A minibinder for an actinomycete DUF6314 protein

An arginine stood on one strand of the target, a DUF6314 domain-containing protein from Actinomycetes, hydrogen bonding to the backbone of a loop in our 84-residue starting binder. Around it lay aromatic rings, a hydrophobic stretch of strands and an acidic loop. All structures and binding outcomes here were computational predictions, computed by a model rather than measured.

The target sequence: MDRYGDEEPDPRTLLGRWGFSRTIDDRFAGDRKTVDGTITLSADGERVRWYEEGTLHLDGQDLPVTRTMFVEPRGDGWFVVFEDGHDFHPWTTGEQVQHLCGRDLYSGRIDVGDRPEPDAWTVRWDVAGPEKDYTMTTRLTGGR

The starting binder: MPPLVEFDKNGRISDVNRLPFSTGSSDGELLVRVRLPDGREQEFVFPIPRDDPSGGLEDLELVVRFMQEVKARHPDAEITQELI

The two are predicted to dock like this:
Amino acid sequence: MDRYGDEEPDPRTLLGRWGFSRTIDDRFAGDRKTVDGTITLSADGERVRWYEEGTLHLDGQDLPVTRTMFVEPRGDGWFVVFEDGHDFHPWTTGEQVQHLCGRDLYSGRIDVGDRPEPDAWTVRWDVAGPEKDYTMTTRLTGGR
Amino acid sequence: MPPLVEFDKNGRISDVNRLPFSTGSSDGELLVRVRLPDGREQEFVFPIPRDDPSGGLEDLELVVRFMQEVKARHPDAEITQELI
């Protein structure tokens, strides 16, 4: 039996500056929002710093947005944490992860293209809760 | 929909009626400065929770509504935003 990806992709293979485009199909609000900008993955000691900066386009308005997360070693793998350090989800590619926050269920998936040199990859989140209903898709391109 | 922004007798913003329910903790804030037609400034700080996949979508929608309502009342107002 052949093993496909017998190790989780090391997030350090994705270090670099990525352009991104993000679409949010918001069924609760009944609209579609977009974000574009840059996601920089950089070394931060033993972990990877994930820094997003961009512009949200909503109803003819442009708002600056940023976010910092970290991908840190956890046991035999890697785990994504928010900037304040509390847990978000395991770093897993090619399969769905789930995160329950109160009554909101976040279902995410990271798809990195075939190696050895991916030039694009995607992150998808489906979010459902009493006052949330959206699908968010981020495409990252360029790298390095 | 009920208005998000209330104004006092001098035309200054006296209250911001928030939309219900924002989740998560804040790890970012958006500073909004409003320069009224008479040159006075008012500043407002909106918490933008970052601990969800969208990076604070609901609170960002609140900021958009806030700016729209201020401009409806004061078309000559200058509005700027700054991440802090």

The binder's loop set P53 among the target's aromatics, its first helix laid L57, L60 and V64 on the target's strands, and its L83 rested on target P64, V65 and T66. All replacements were made in the binder.

In the first trial, per the model, D52N with V63L probably lowered affinity. Loop residue D52 had formed a salt bridge with target K132, which neutral asparagine cannot make, and helix residue V63 had touched target L63. The variant had no reliable pose, so the cause stayed open.

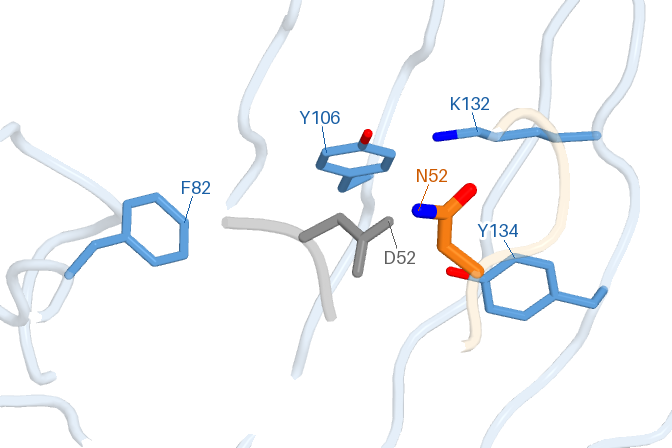
D52N overlaid on the earlier pose near target Y106 and K132, with the old side chain gray, the new one orange and target residues blue. Throughout, dashed lines are the polar contacts of just the one model drawn; the text goes by what most predictions agree on, which may be fewer bonds.

In the second trial, P53Y with V64H seemed to leave predicted affinity lower. P53 had nestled against target F88, Y106, W125 and V127, and V64 against target L58, Q61 and L63. The model could not place this variant with confidence. Tyrosine may have been too bulky, or histidine too polar.

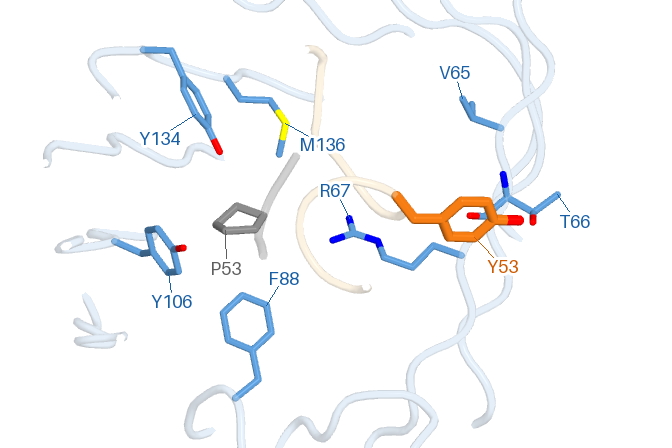
P53Y overlaid on the earlier pose near target R67, F88 and Y106.

In the third trial, D52E and L60Y greatly enhanced predicted affinity. Like the leucine, Y60 lay on target L56 and V65, but it also reached target L63 and hydrogen bonded to the backbone of P64. Tyrosine can cover a greasy surface while bonding at its edge, which plausibly helped. E52 gave up the K132 salt bridge and only grazed the target. With the pose shifting too, neither replacement earned sole credit. This became the best design so far.

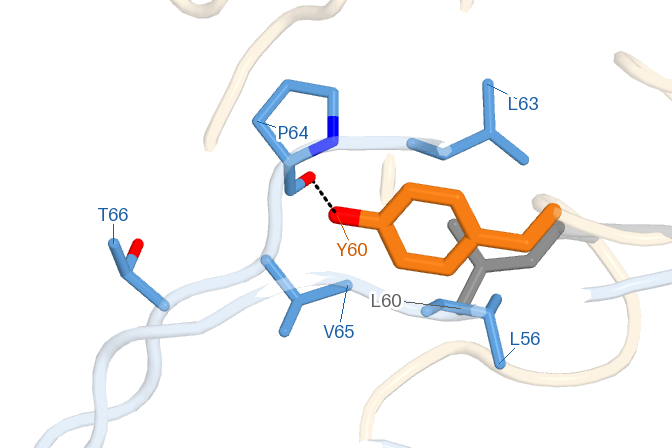
L60Y with target L56, L63, P64 and V65.

The fourth trial, E61V with L83M, scored as essentially no change in predicted affinity. On the helix, E61 had paired with target K33 while sitting near the like-charged D26. Valine shed both attraction and repulsion, and leaned on target K33 and L58. M83 lost the leucine's steady contacts, and the pose moved. Gains and losses may have cancelled, and neither replacement was kept.

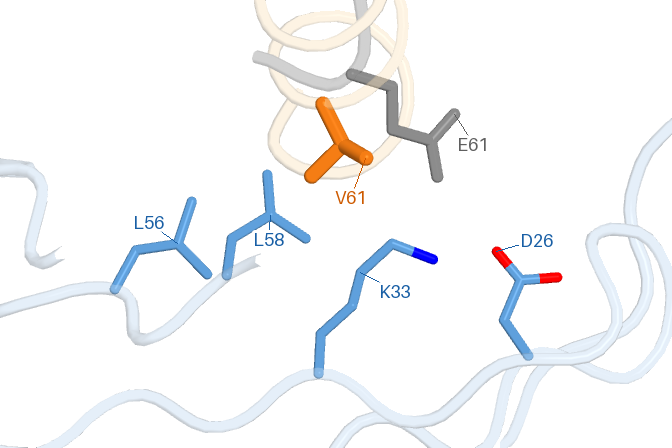
E61V with target D26, K33 and L58.

Given R50Q and E52D, the fifth trial's variant was expected to fall far short of the best design so far. Loop residue R50 had hydrogen bonded to both backbone and side chain of target T66. No trustworthy pose emerged. Since D52 had served in the starting design, losing arginine's reach was the likelier culprit, though unproven.

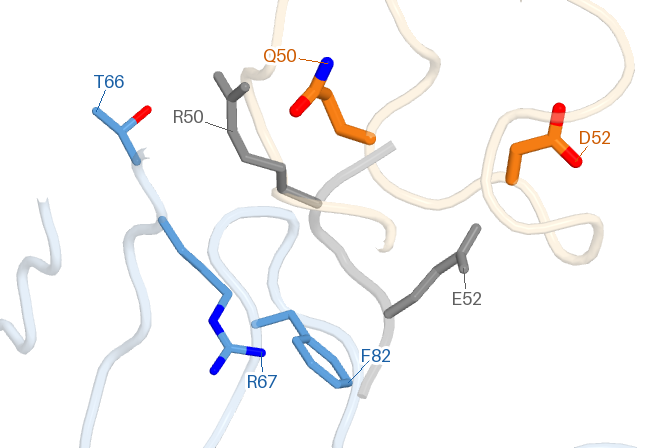
R50Q and E52D overlaid on the earlier pose near target T66, R67 and F82.

For the sixth trial, note that L57M with Y60W weakened modelled affinity. M57 kept the leucine's contacts with target I24 and K33 and added Y134. W60 still covered target L56 and V65, but lost L63 and the backbone bond to P64, and binder R50 lost one bond to T66. A larger ring apparently could not stand in for tyrosine's hydroxyl.

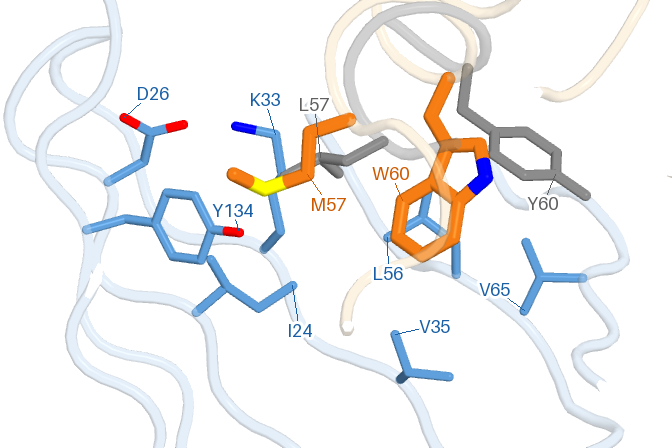
L57M and Y60W with target I24, K33, L56, V65 and Y134.

In the seventh trial, per the model, R50H with E58I probably lowered affinity. The shorter H50 lost the bonds to target T66 and merely brushed F82 and D84. On the helix, I58 traded a salt bridge with target K132 for packing against K132 and Y134. The pose shifted, and its new contacts seemingly did not repay those lost.

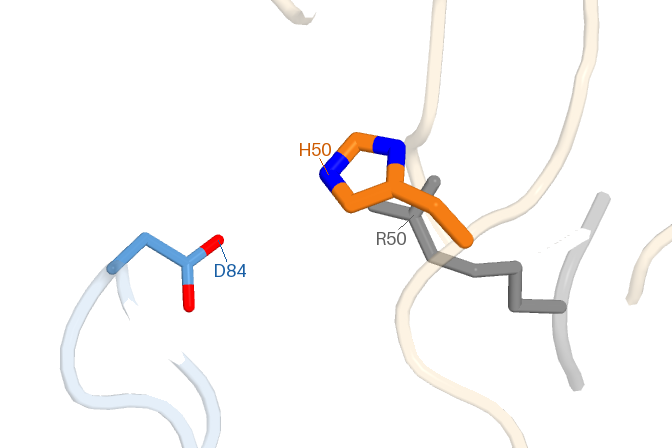
R50H near target D84, with the old binder overlaid on the new pose.

In the eighth trial, R50Q with Y60L appeared to leave predicted affinity far lower. This removed both the arginine that held target T66 and the hydroxyl available to the backbone of target P64. The pose was uncertain, perhaps because neighboring anchors went together.

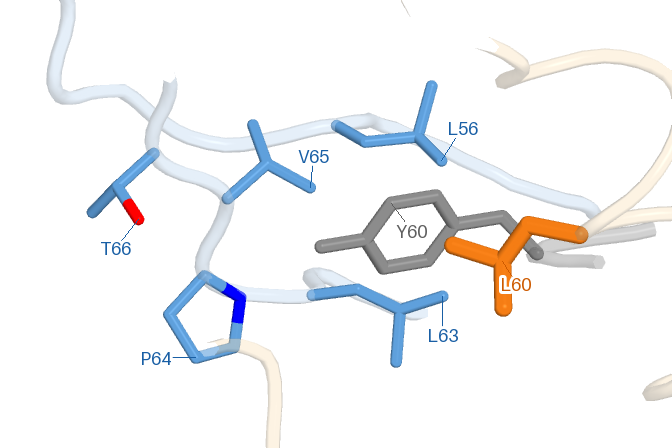
Y60L with target L56, L63, P64 and V65.

In the ninth trial, Y60W and V63E sharply reduced predicted affinity, and no dependable pose was found. Tryptophan had allowed a pose before, so suspicion fell on the glutamate, which put a charge where valine had met the hydrophobic target L63.

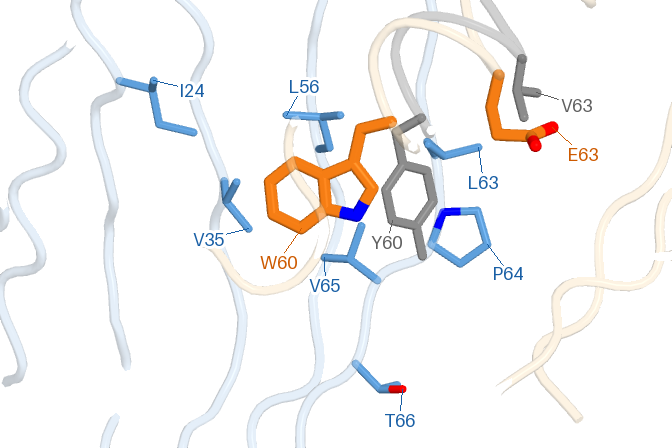
Y60W and V63E with target L56, L63 and V65.

The tenth trial, D51S with L83F, scored as a gain in predicted affinity. D51 had sat beside the target's acidic E83 and D84. Serine removed that repulsion, kept the hydrogen bond to the backbone of E83 and added one to that of D84. Binder F83 covered target P64, V65 and T66 as leucine had, while Y60 now bonded to the backbone of T66. Charge relief was an appealing explanation, though the larger ring could have contributed. Both replacements were carried forward.

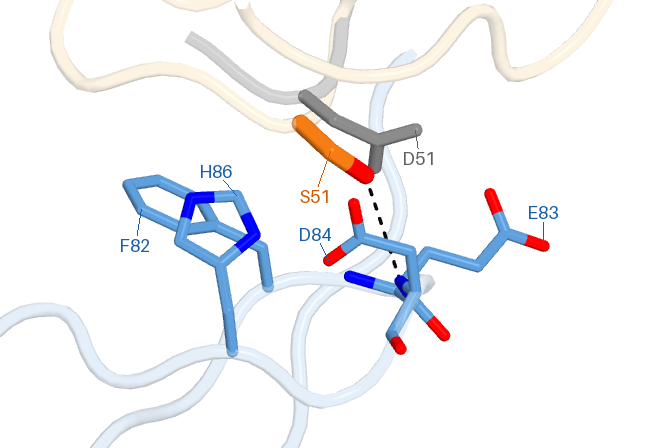
D51S with target F82, E83 and D84.

Given L57V and E58S, the eleventh trial's variant was expected to bind far less well than the best design so far. L57 had rested on target I24 and Y134, and E58 had paired with target K132. The model settled on no clear pose, and the shorter side chains may not have reached those partners.

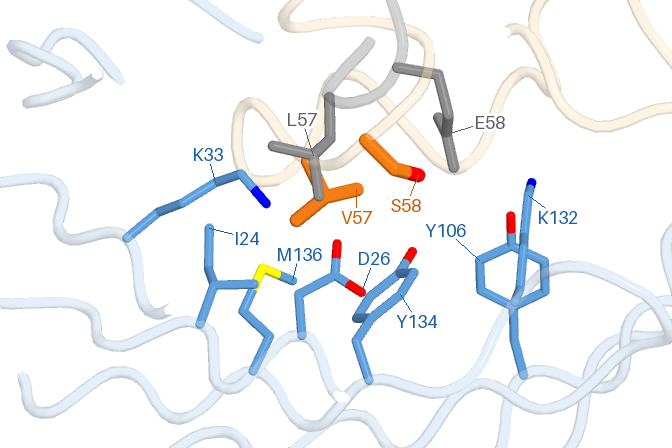
L57V and E58S with target I24, K132 and Y134.

In the twelfth trial, we noted that S51K with Y60S weakened modelled affinity severely, leaving no credible pose. Lysine might have suited the target's acidic loop by charge, but it replaced a small residue bonded to the backbone there. Serine at 60 removed the ring covering target L63 and V65, which could have masked any benefit.

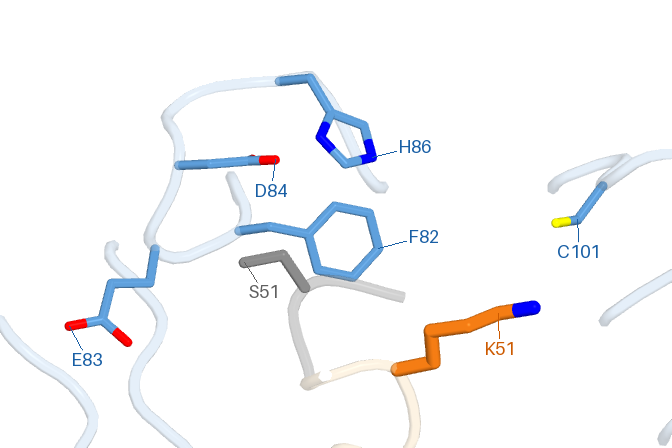
S51K overlaid on the earlier pose near target F82, E83 and D84.

In the thirteenth trial, per the model, S54A with E61Y probably lowered affinity a great deal. Loop residue S54 had only skimmed the target, and E61 had paired with target K33. Valine had given up that salt bridge without an overall penalty, so tyrosine's bulk was a possible cause, but without a firm pose the contacts could not say.

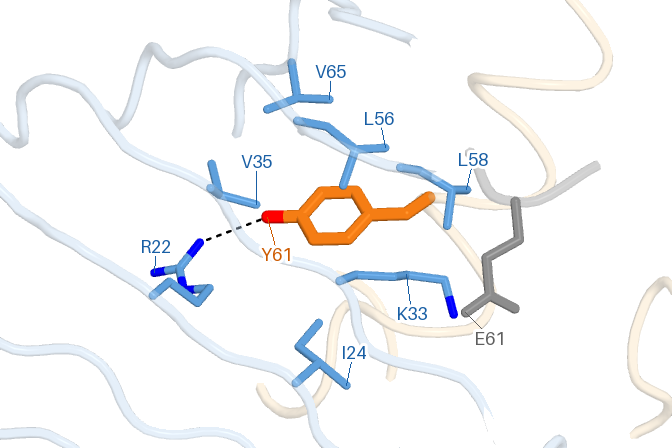
E61Y with target K33, L56 and L58.

In the fourteenth trial, D27I with Q68N seemed to leave predicted affinity higher. On a binder strand, D27 had lain near target E83, and isoleucine removed that repulsion without making steady contact. On the helix, Q68 had simply touched target Q61, whereas the shorter N68 also hydrogen bonded to it and to the backbone of target D59. Either could have helped, and the pair joined the best design so far.

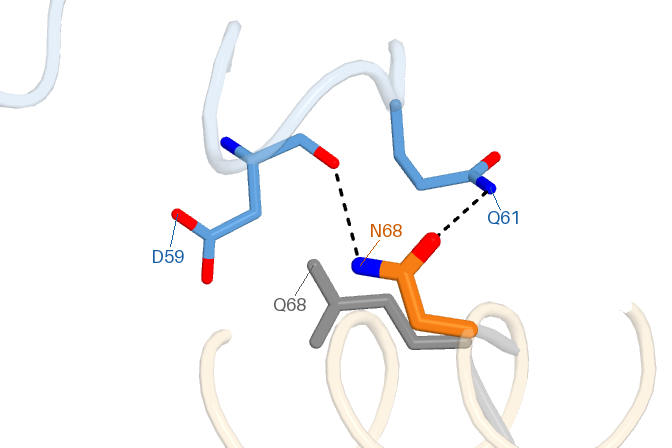
Q68N with target D59 and Q61.

In the fifteenth trial, E58W and N68Y greatly reduced predicted affinity. Large rings replaced the glutamate paired with target K132 and the asparagine bonded to target D59 and Q61. The binder could not be placed reliably, perhaps through crowding or the loss of those polar links.

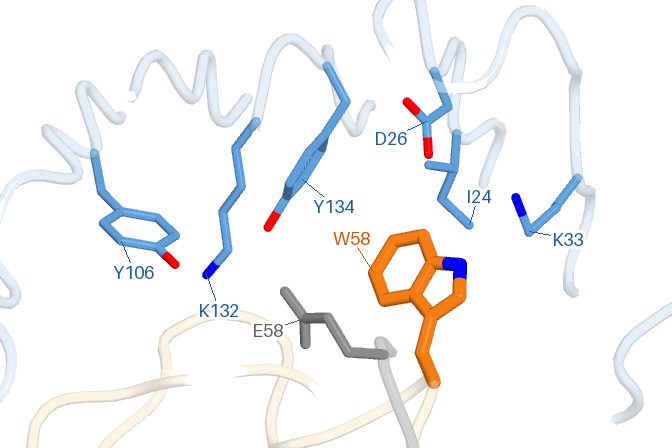
E58W with target Y106, K132 and Y134.

The sixteenth trial, S54D with Y60L, scored as a loss in predicted affinity. D54 gained a salt bridge with target K132 and a hydrogen bond to Y134. L60 packed on target L56, L63 and V65 but could not bond to the backbone of T66, and binder R50 lost its bond to that backbone too. Those losses may have outweighed the aspartate's gains.

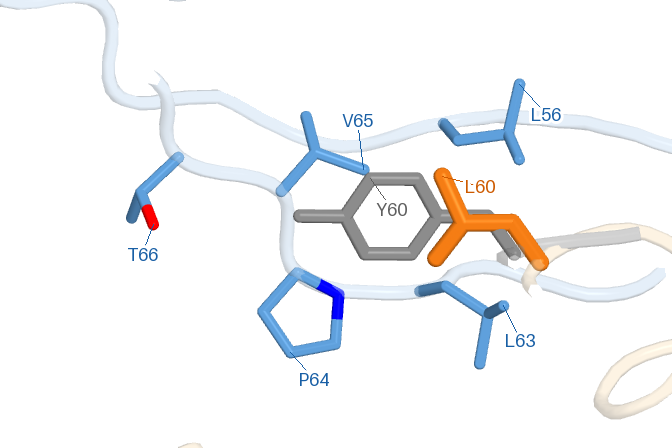
Y60L with target L56, L63, V65 and T66.

The best design overall came from the fourteenth trial and carried D27I, D51S, D52E, L60Y, Q68N and L83F. It had a confidently modelled interface and was predicted to bind far better than the start.

Its sequence: MPPLVEFDKNGRISDVNRLPFSTGSSIGELLVRVRLPDGREQEFVFPIPRSEPSGGLEDYELVVRFMNEVKARHPDAEITQEFI

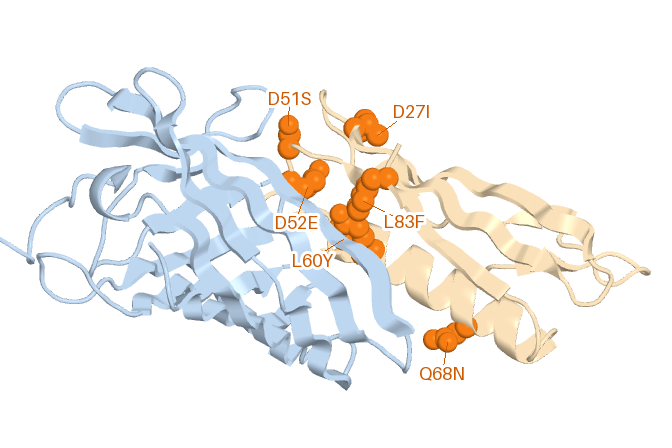
The final complex, with the target pale blue, the binder pale orange and side chains that differ from the start as orange spheres.

So what did this target want? Replacements always came in pairs, so each preference remained an inference. Along the target's strands, the predictions favored hydrophobic cover from binder L57, V63, V64 and F83, with tyrosine at 60 and arginine at 50 bonding to target T66. They favored compact P53 among the aromatics, E58 opposite target K132, and a short amide at 68 beside target D59 and Q61. Position 61 accepted glutamate or valine. Near target E83 and D84, they favored uncharged residues, serine at 51 and isoleucine at 27. They argued against acids beside that loop, a charge at 63, shortening 50 or 57, and large rings at 53, 58, 61 or 68.